The target was a DUF2325 domain-containing protein from Myxococcota.

Target sequence: MPPSKSAEPSTVLLLGGKGGLLRHYRDAVEEQGYKLRYFEKRLPSNQRRTLGKVALVVVMVNMMSHALLNQAREAADEGASVVYLKTASVSALRDALSRRA

Starting nanobody, numbered sequentially along the chain: EVKLVESGGGLVQPGGSLRLSCAASGSDSDMILSGWYRQTPGKQRDLVADIIGGNPPRYGDSVKGRFTISRDNTKNTVYLQMNSLKPEDTAVYYCYGISLRLRDYWGQGTQVTVSS

Folding the sequences together gives this model.
Amino acid sequence: MPPSKSAEPSTVLLLGGKGGLLRHYRDAVEEQGYKLRYFEKRLPSNQRRTLGKVALVVVMVNMMSHALLNQAREAADEGASVVYLKTASVSALRDALSRRA
Amino acid sequence: EVKLVESGGGLVQPGGSLRLSCAASGSDSDMILSGWYRQTPGKQRDLVADIIGGNPPRYGDSVKGRFTISRDNTKNTVYLQMNSLKPEDTAVYYCYGISLRLRDYWGQGTQVTVSS
Repeated sequence: MPPSKSAEPSTVLLLGGKGGLLRHYRDAVEEQGYKLRYFEKRLPSNQRRTLGKVALVVVMVNMMSHALLNQAREAADEGASVVYLKTASVSALRDALSRRA
Repeated sequence: EVKLVESGGGLVQPGGSLRLSCAASGSDSDMILSGWYRQTPGKQRDLVADIIGGNPPRYGDSVKGRFTISRDNTKNTVYLQMNSLKPEDTAVYYCYGISLRLRDYWGQGTQVTVSS
């Protein structure tokens, strides 16, 4: 029985938001078959290469900075889809993920 | 595609005020960042002010305390209130935006002239 070769999860990179909601964000992302990488305030450069294949960048406005915006733009230049959310709510994240296709 | 349309420029005496507006329309017109740059002939465009979402605005050093940027999300419009204008504020002012899809947009520019 081979492991699920087609199920290597793509990564959702979530920038901003509220760190206290991390478990809830992770649950929402994993419900859709993705792996979550979360950075509340910045993505350090040494973490960039550990992300793997990023399918989607989600940026939450309440914690957005010029540094995070630049990092999101770099990810988009590398082919990731990018979604900007006007709130930090878990329900907005779930909605954005379910509309992704 | 997005269209940024500036208005409100003109000729004003030193010490006067102007209010610039920039309306965004089009399929990608929701903005993460909205702002204003200005340019004088022979120089690069300089940041005047910008705003990202609900964060406190960022201002260029020469305009702090005199200019105020604000945004009306219901109208997709960003404003620049310019008070205590000086001759060195004379420039073409450009609206600038970065959309939710991370694309840059510039307006065509509006002239502000501060002269006696």

All structures and binding effects described here were computed, and none was measured.

## Variant 1

The nanobody received asparagine in place of Ile32, histidine in place of Gly54 and asparagine in place of Asp104. This was predicted to weaken binding, so the starting design remained the incumbent. No reliable pose emerged. Ile32 in CDR1 had rested against target Leu69 and Tyr84, and Asp104 in CDR3 had paired with target Arg73, so losing both nonpolar surface and charge may have hurt.

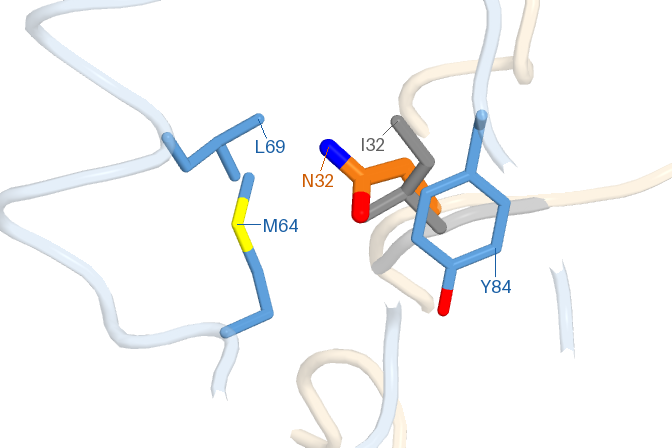
Asparagine in place of Ile32, overlaid on the earlier pose near target Met64, Leu69 and Tyr84, with the old side chain gray, the new one orange and target residues blue. In every panel, a dashed line is a polar contact in that particular model; the text counts only contacts that most of the models share.

## Variant 2

Phenylalanine in place of Ile32, serine in place of Gly53 and aspartate in place of Asn55 were together favored by the calculation, and became the incumbent. Phe32 kept target Leu69 and Tyr84 and also reached Val59 and Met64, a hydrophobic patch suited to a ring. In CDR2, Ser53 hydrogen-bonded to the target backbone at Asn62 and Met64. Asp55 gave up asparagine's bond to the Met64 backbone, lay against target Ser65 and His66, and bonded to the histidine's backbone and side chain. Binder Gly54 gained a backbone bond to Met64, while binder Asp30 lost its salt bridge to target Lys86.

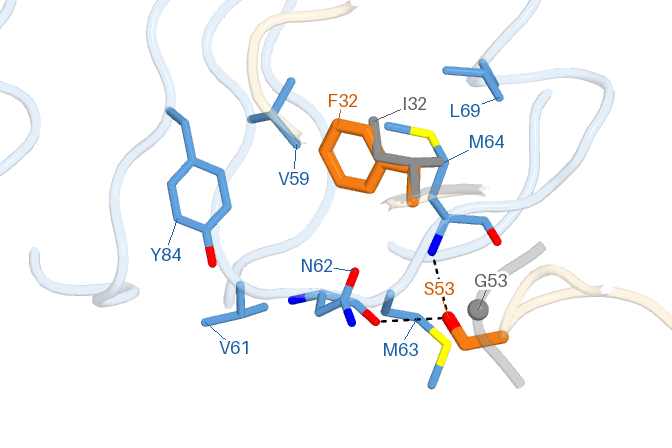
Phenylalanine in place of Ile32 and serine in place of Gly53, with target Val59, Asn62, Met64, Leu69 and Tyr84.

## Variant 3

Glycine in place of Asp55, lysine in place of Arg58 and glutamate in place of Asp104 were predicted to be very damaging. The complex could not be modelled with confidence. Asp55 and Arg58 had both hydrogen-bonded to target His66, and glycine and lysine probably could not reproduce that arrangement.

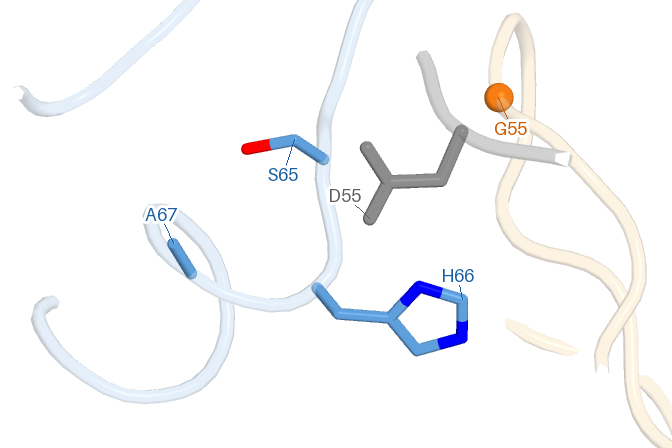
Glycine in place of Asp55, overlaid near target Ser65, His66 and Ala67.

## Variant 4

With glycine in place of Ser53 and asparagine in place of Asp55, the nanobody was predicted to bind much more weakly, and its pose was uncertain. These reversions left Phe32 as the only change from the start. The ring alone was therefore insufficient, and the new CDR2 hydrogen bonds probably mattered.

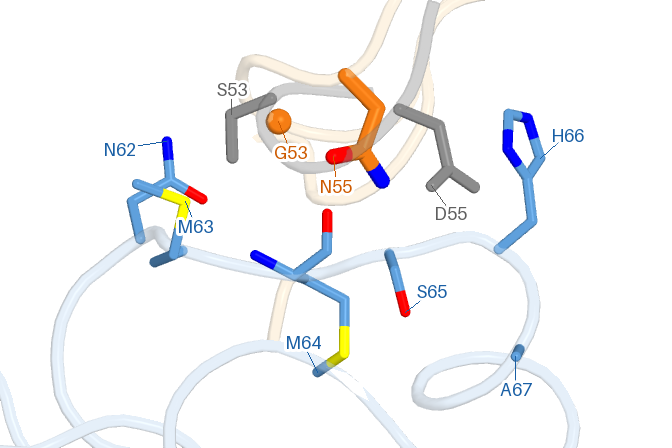
Asparagine in place of Asp55 and glycine in place of Ser53, overlaid along target Asn62 to Ala67.

## Variant 5

The calculation strongly disfavored leucine in place of Asp55 with tyrosine in place of Pro56. It found no dependable pose. Leucine's side chain could not accept hydrogen bonds from target His66, and removing the proline, which had only grazed that histidine, may have loosened the loop.

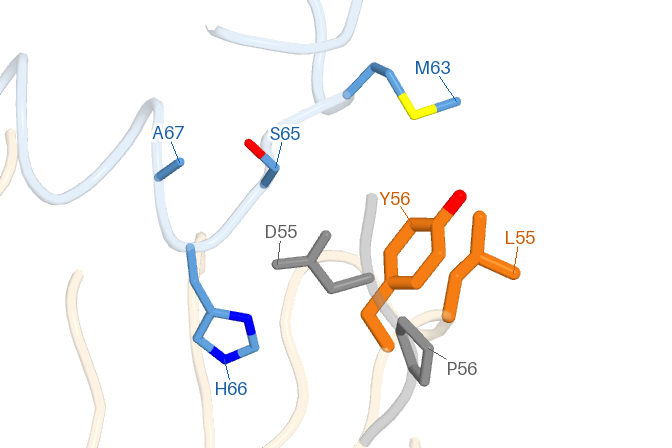
Leucine in place of Asp55 and tyrosine in place of Pro56, overlaid near target Met63, Ser65 and His66.

## Variant 6

CDR3 took leucine in place of Tyr96, methionine in place of Leu100 and phenylalanine in place of Leu102. Binding was predicted to weaken greatly. Tyr96 had hydrogen-bonded to target Arg73, which leucine's side chain could not do. Leu100 had touched target Tyr84, and Leu102 had met Ala72, Arg73 and Val82. Without a credible new pose, no single edit could be blamed.

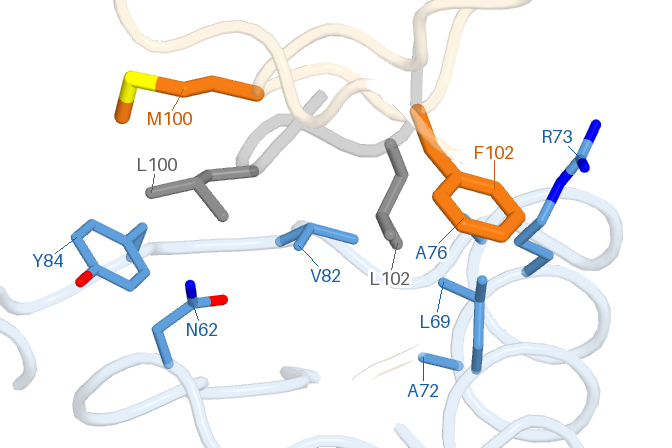
Phenylalanine in place of Leu102 and methionine in place of Leu100, overlaid near target Ala72, Arg73, Val82 and Tyr84.

## Variant 7

Methionine in place of both Ser53 and Leu102 was predicted to be highly damaging. The binder's placement became unreliable. Position 102 stayed hydrophobic, but position 53 exchanged a small hydroxyl for a long chain, which plausibly fitted poorly against the target backbone at Asn62 and Met64.

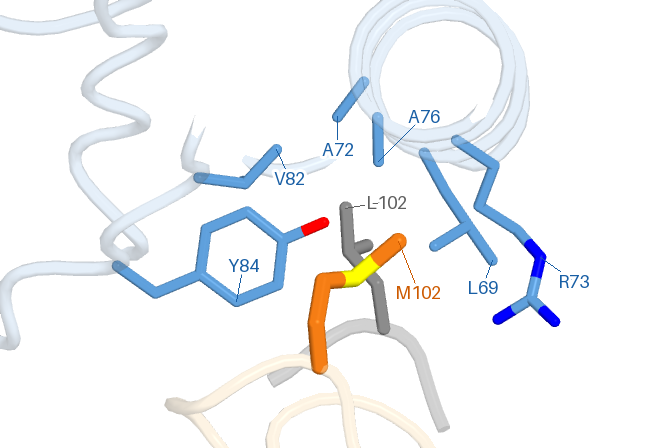
Methionine in place of Leu102, near target Leu69, Ala72, Arg73 and Val82.

## Variant 8

Tyrosine in place of Leu102 and arginine in place of Asp104 were heavily disfavored by the calculation. No pose was convincing. Arg104 would have faced the like charge of target Arg73, and Tyr102 may have pushed a hydroxyl into nonpolar surroundings near target Val82.

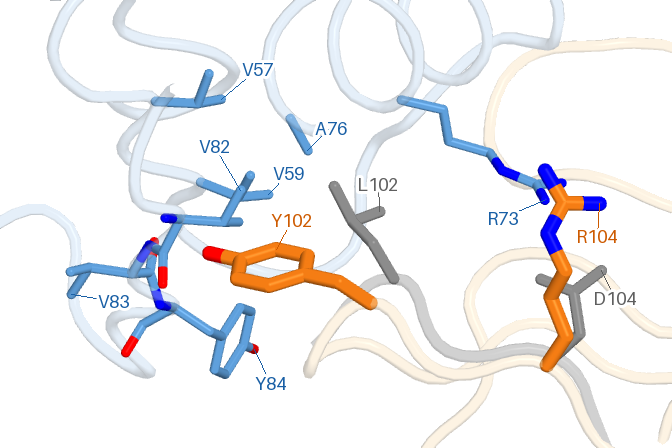
Tyrosine in place of Leu102 and arginine in place of Asp104, overlaid near target Arg73, Val82 and Tyr84.

## Variant 9

A variant with tryptophan in place of Phe32 and phenylalanine in place of Ser53 was predicted to bind far more weakly. It had no trustworthy pose. Both edits added bulk beside target Met64, suggesting crowding, and the serine hydroxyl was gone.

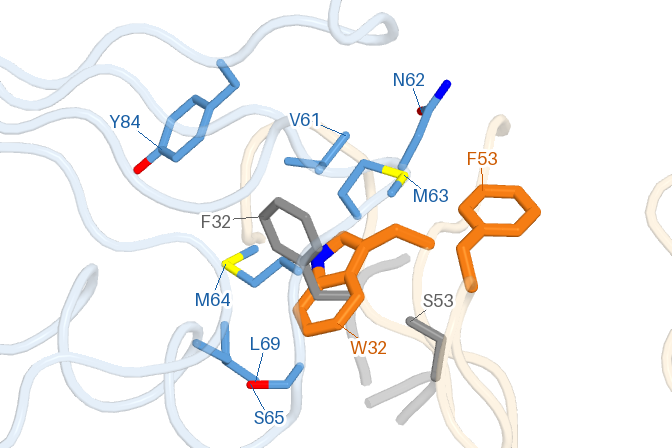
Tryptophan in place of Phe32 and phenylalanine in place of Ser53, near target Asn62, Met64, Leu69 and Tyr84.

## Variant 10

Glutamate in place of Phe32, valine in place of Ile98 and aspartate in place of Leu102 were predicted to weaken binding sharply. The interface was left unresolved. Carboxylates were likely costly to bury against target Met64, Leu69 and Val82, and valine shortened a side chain that had reached target Leu69 and Arg73.

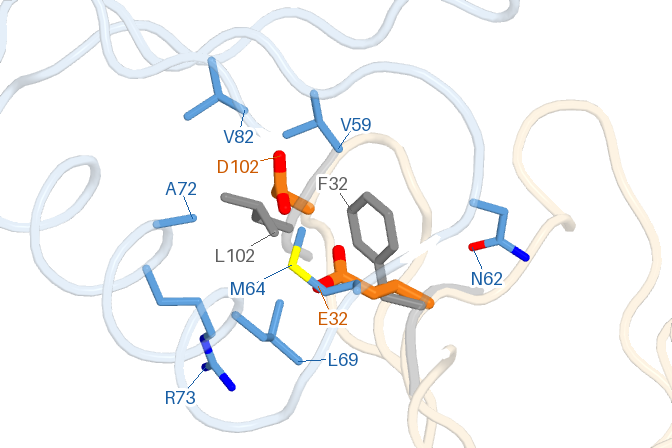
Aspartate in place of Leu102 and glutamate in place of Phe32, overlaid near target Met64, Leu69, Ala72 and Val82.

## Variant 11

Glycine in place of Asp55, this time with isoleucine in place of Leu102, was strongly disfavored by the calculation. The pose was again doubtful. As in variant 3, losing the carboxylate at target His66 was a likely cause, although isoleucine's different branching could have contributed.

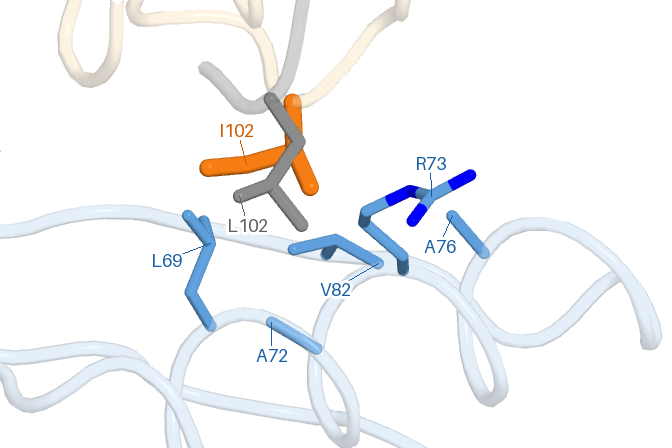
Isoleucine in place of Leu102, near target Leu69, Ala72, Arg73 and Val82.

## Variant 12

Methionine in place of Ser34 and glutamate in place of Leu100 were predicted to strengthen binding, and this variant became the incumbent. Glu100 kept leucine's contact with target Tyr84 and added a salt bridge to target Lys86. That charge pairing was the more visible explanation, but an indirect role for Met34, which like serine made no consistent target contact, remained possible. Binder Ser53 also gained contact with target Met63, while Phe32 lost touch with target Val59.

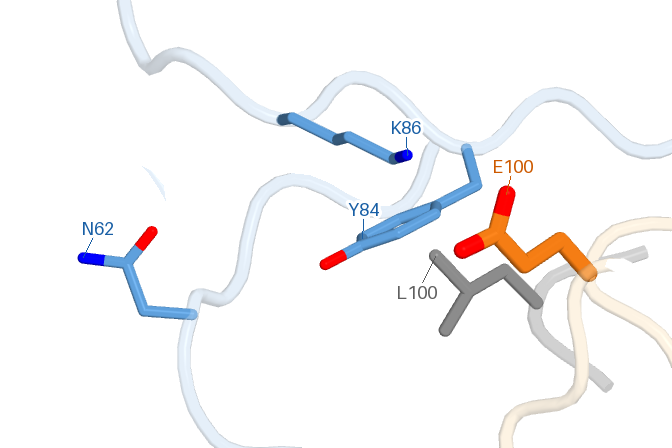
Glutamate in place of Leu100, with target Asn62, Tyr84 and Lys86.

## Variant 13

Threonine in place of Ser53, alanine in place of Gly54 and phenylalanine in place of Leu102 were predicted to be advantageous, and all were carried forward. Thr53 preserved serine's contact with target Met63 and its bond to the Met64 backbone. Ala54 kept its own backbone bond and added contact with target Met63 and Ser65.

Phe102 left target Arg73, retained Ala72 and Val82, and spread to Met64, Leu69, Val83 and Tyr84, apparently filling the space between helix and strand. Binder Asp30 regained its salt bridge to Lys86. Credit could not be divided, but the outcome suggested that Phe102 had suffered in variant 6 from its accompanying edits or different background.

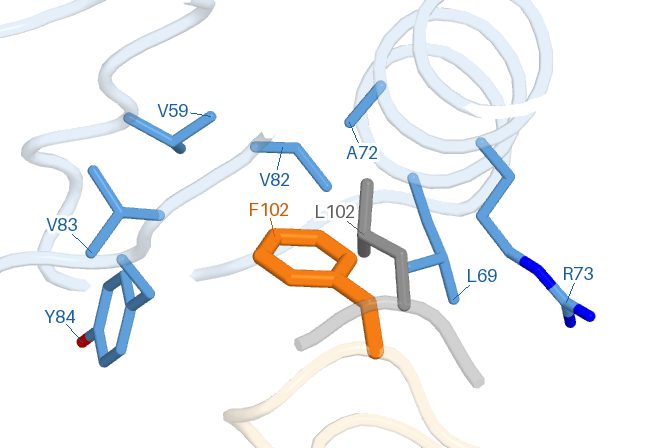
Phenylalanine in place of Leu102, among target Leu69, Ala72, Val82, Val83 and Tyr84.

## Variant 14

Predicted binding weakened greatly with tyrosine in place of Phe32, valine in place of Pro56 and methionine in place of Arg58. No pose could be trusted. Methionine could not replace arginine's hydrogen bond to target His66, and tyrosine's hydroxyl may have suited the Met64 and Leu69 patch poorly.

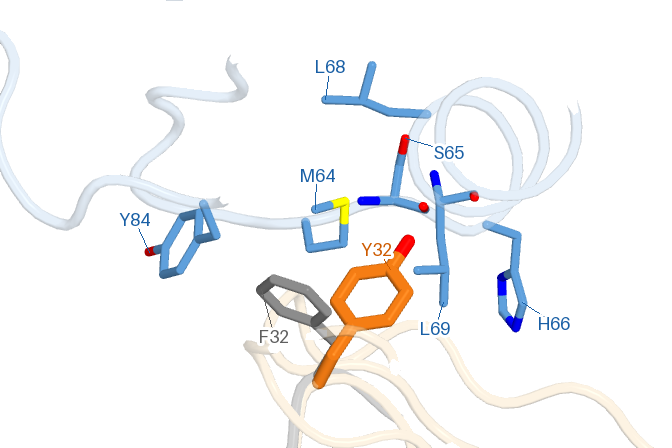
Tyrosine in place of Phe32, overlaid near target Met64, Leu69 and Tyr84.

## Variant 15

Phenylalanine in place of Tyr96, valine in place of Ile98 and glutamate in place of Asp104 were predicted to be severely damaging. Val98 still touched target Leu69 but no longer Arg73, and position 96 lost its faint contact with that arginine, although Glu104 kept the salt bridge. Elsewhere, binder Asp30, Leu33 and Phe102 lost target Lys86, Leu69 and Val83, respectively. These conservative edits seemed to have unsettled the wider interface.

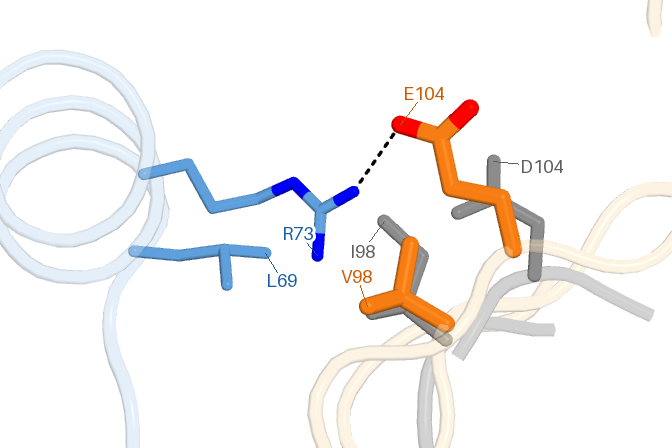
Valine in place of Ile98 and glutamate in place of Asp104, with target Leu69 and Arg73.

## Variant 16

Serine in place of Asp55 and asparagine in place of Glu100 gave a nanobody predicted to bind much more weakly, with no well-defined pose. Serine was probably too short to match aspartate's bonds to target His66, and neutral asparagine could not form a salt bridge with target Lys86.

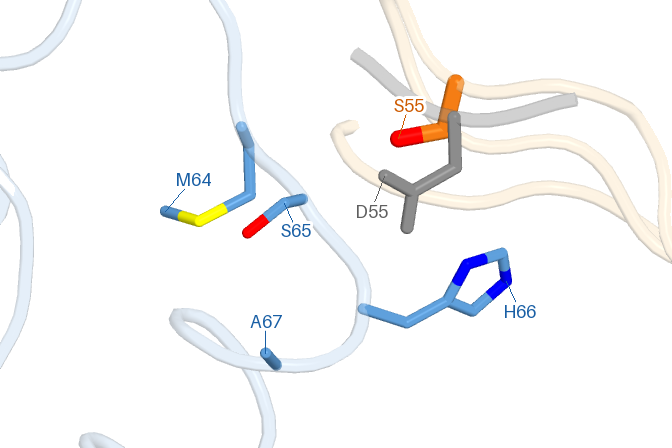
Serine in place of Asp55, overlaid near target Ser65, His66 and Ala67.

## Variant 17

The calculation strongly disfavored isoleucine in place of Ala54 with glycine in place of Ile98, and could not place the binder reliably. Isoleucine may have been too large where the backbones met at target Met64. Glycine removed the side chain that had covered target Leu69 and Arg73.

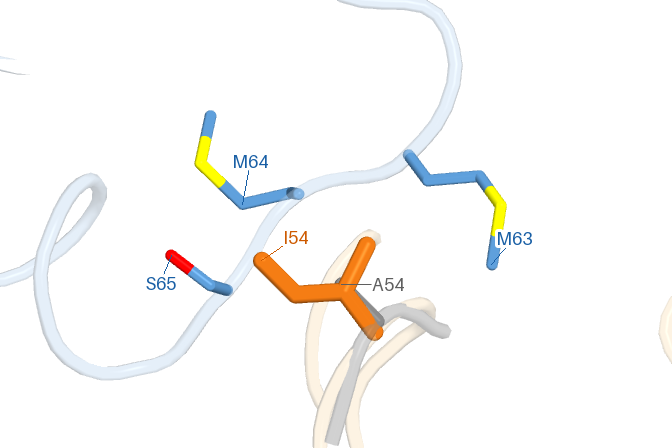
Isoleucine in place of Ala54, overlaid near target Met63, Met64 and Ser65.

## Variant 18

Threonine in place of Asp50, serine in place of Asp55 and leucine in place of Phe102 were predicted to weaken binding substantially. The pose was indeterminate. Both aspartates had hydrogen-bonded to target His66. Because earlier incumbents had carried Leu102, losing the acids seemed the likelier cause, though leucine also offered less surface than the ring.

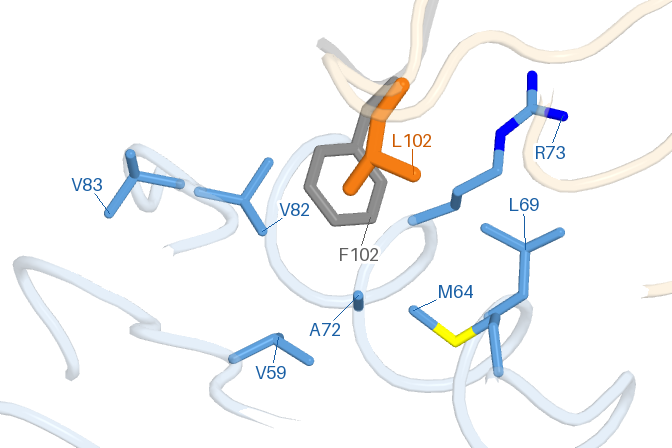
Leucine in place of Phe102, overlaid near target Met64, Leu69, Ala72 and Val82.

## Outcome and lessons

Variant 13 was the best design overall, carrying Phe32, Met34, Thr53, Ala54, Asp55, Glu100 and Phe102. It was predicted to bind far more tightly than the start, with moderate confidence in its interface.

Final sequence: EVKLVESGGGLVQPGGSLRLSCAASGSDSDMFLMGWYRQTPGKQRDLVADIITADPPRYGDSVKGRFTISRDNTKNTVYLQMNSLKPEDTAVYYCYGISERFRDYWGQGTQVTVSS

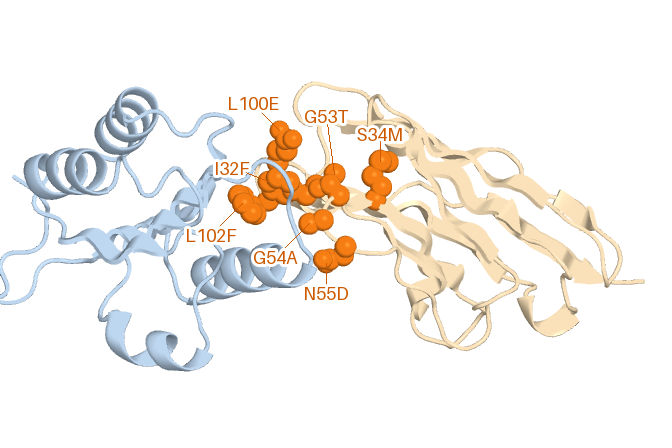
The final complex, with the target pale blue, the binder pale orange and side chains that differ from the start as orange spheres.

The predictions favored a hydrophobic center, with binder Phe32 and Phe102 against target Met64, Leu69 and Tyr84, supported by binder Leu33, Ile52 and Ile98. Along target Met63 to Ser65, they favored a small hydroxyl residue at binder position 53 and glycine or alanine at 54. Target His66 was best met by hydrogen bonds from binder Asp50, Asp55 and Arg58. Acids suited the target's positive charges, with Asp104 at Arg73, and Asp30 and Glu100 at Lys86.

The calculations disfavored variants that replaced Asp55, put bulk at 53 or 54, shortened Ile98, altered Asp104, or placed polar groups at 32 or 102. Since edits always came in combination, these preferences remained inferences about each position.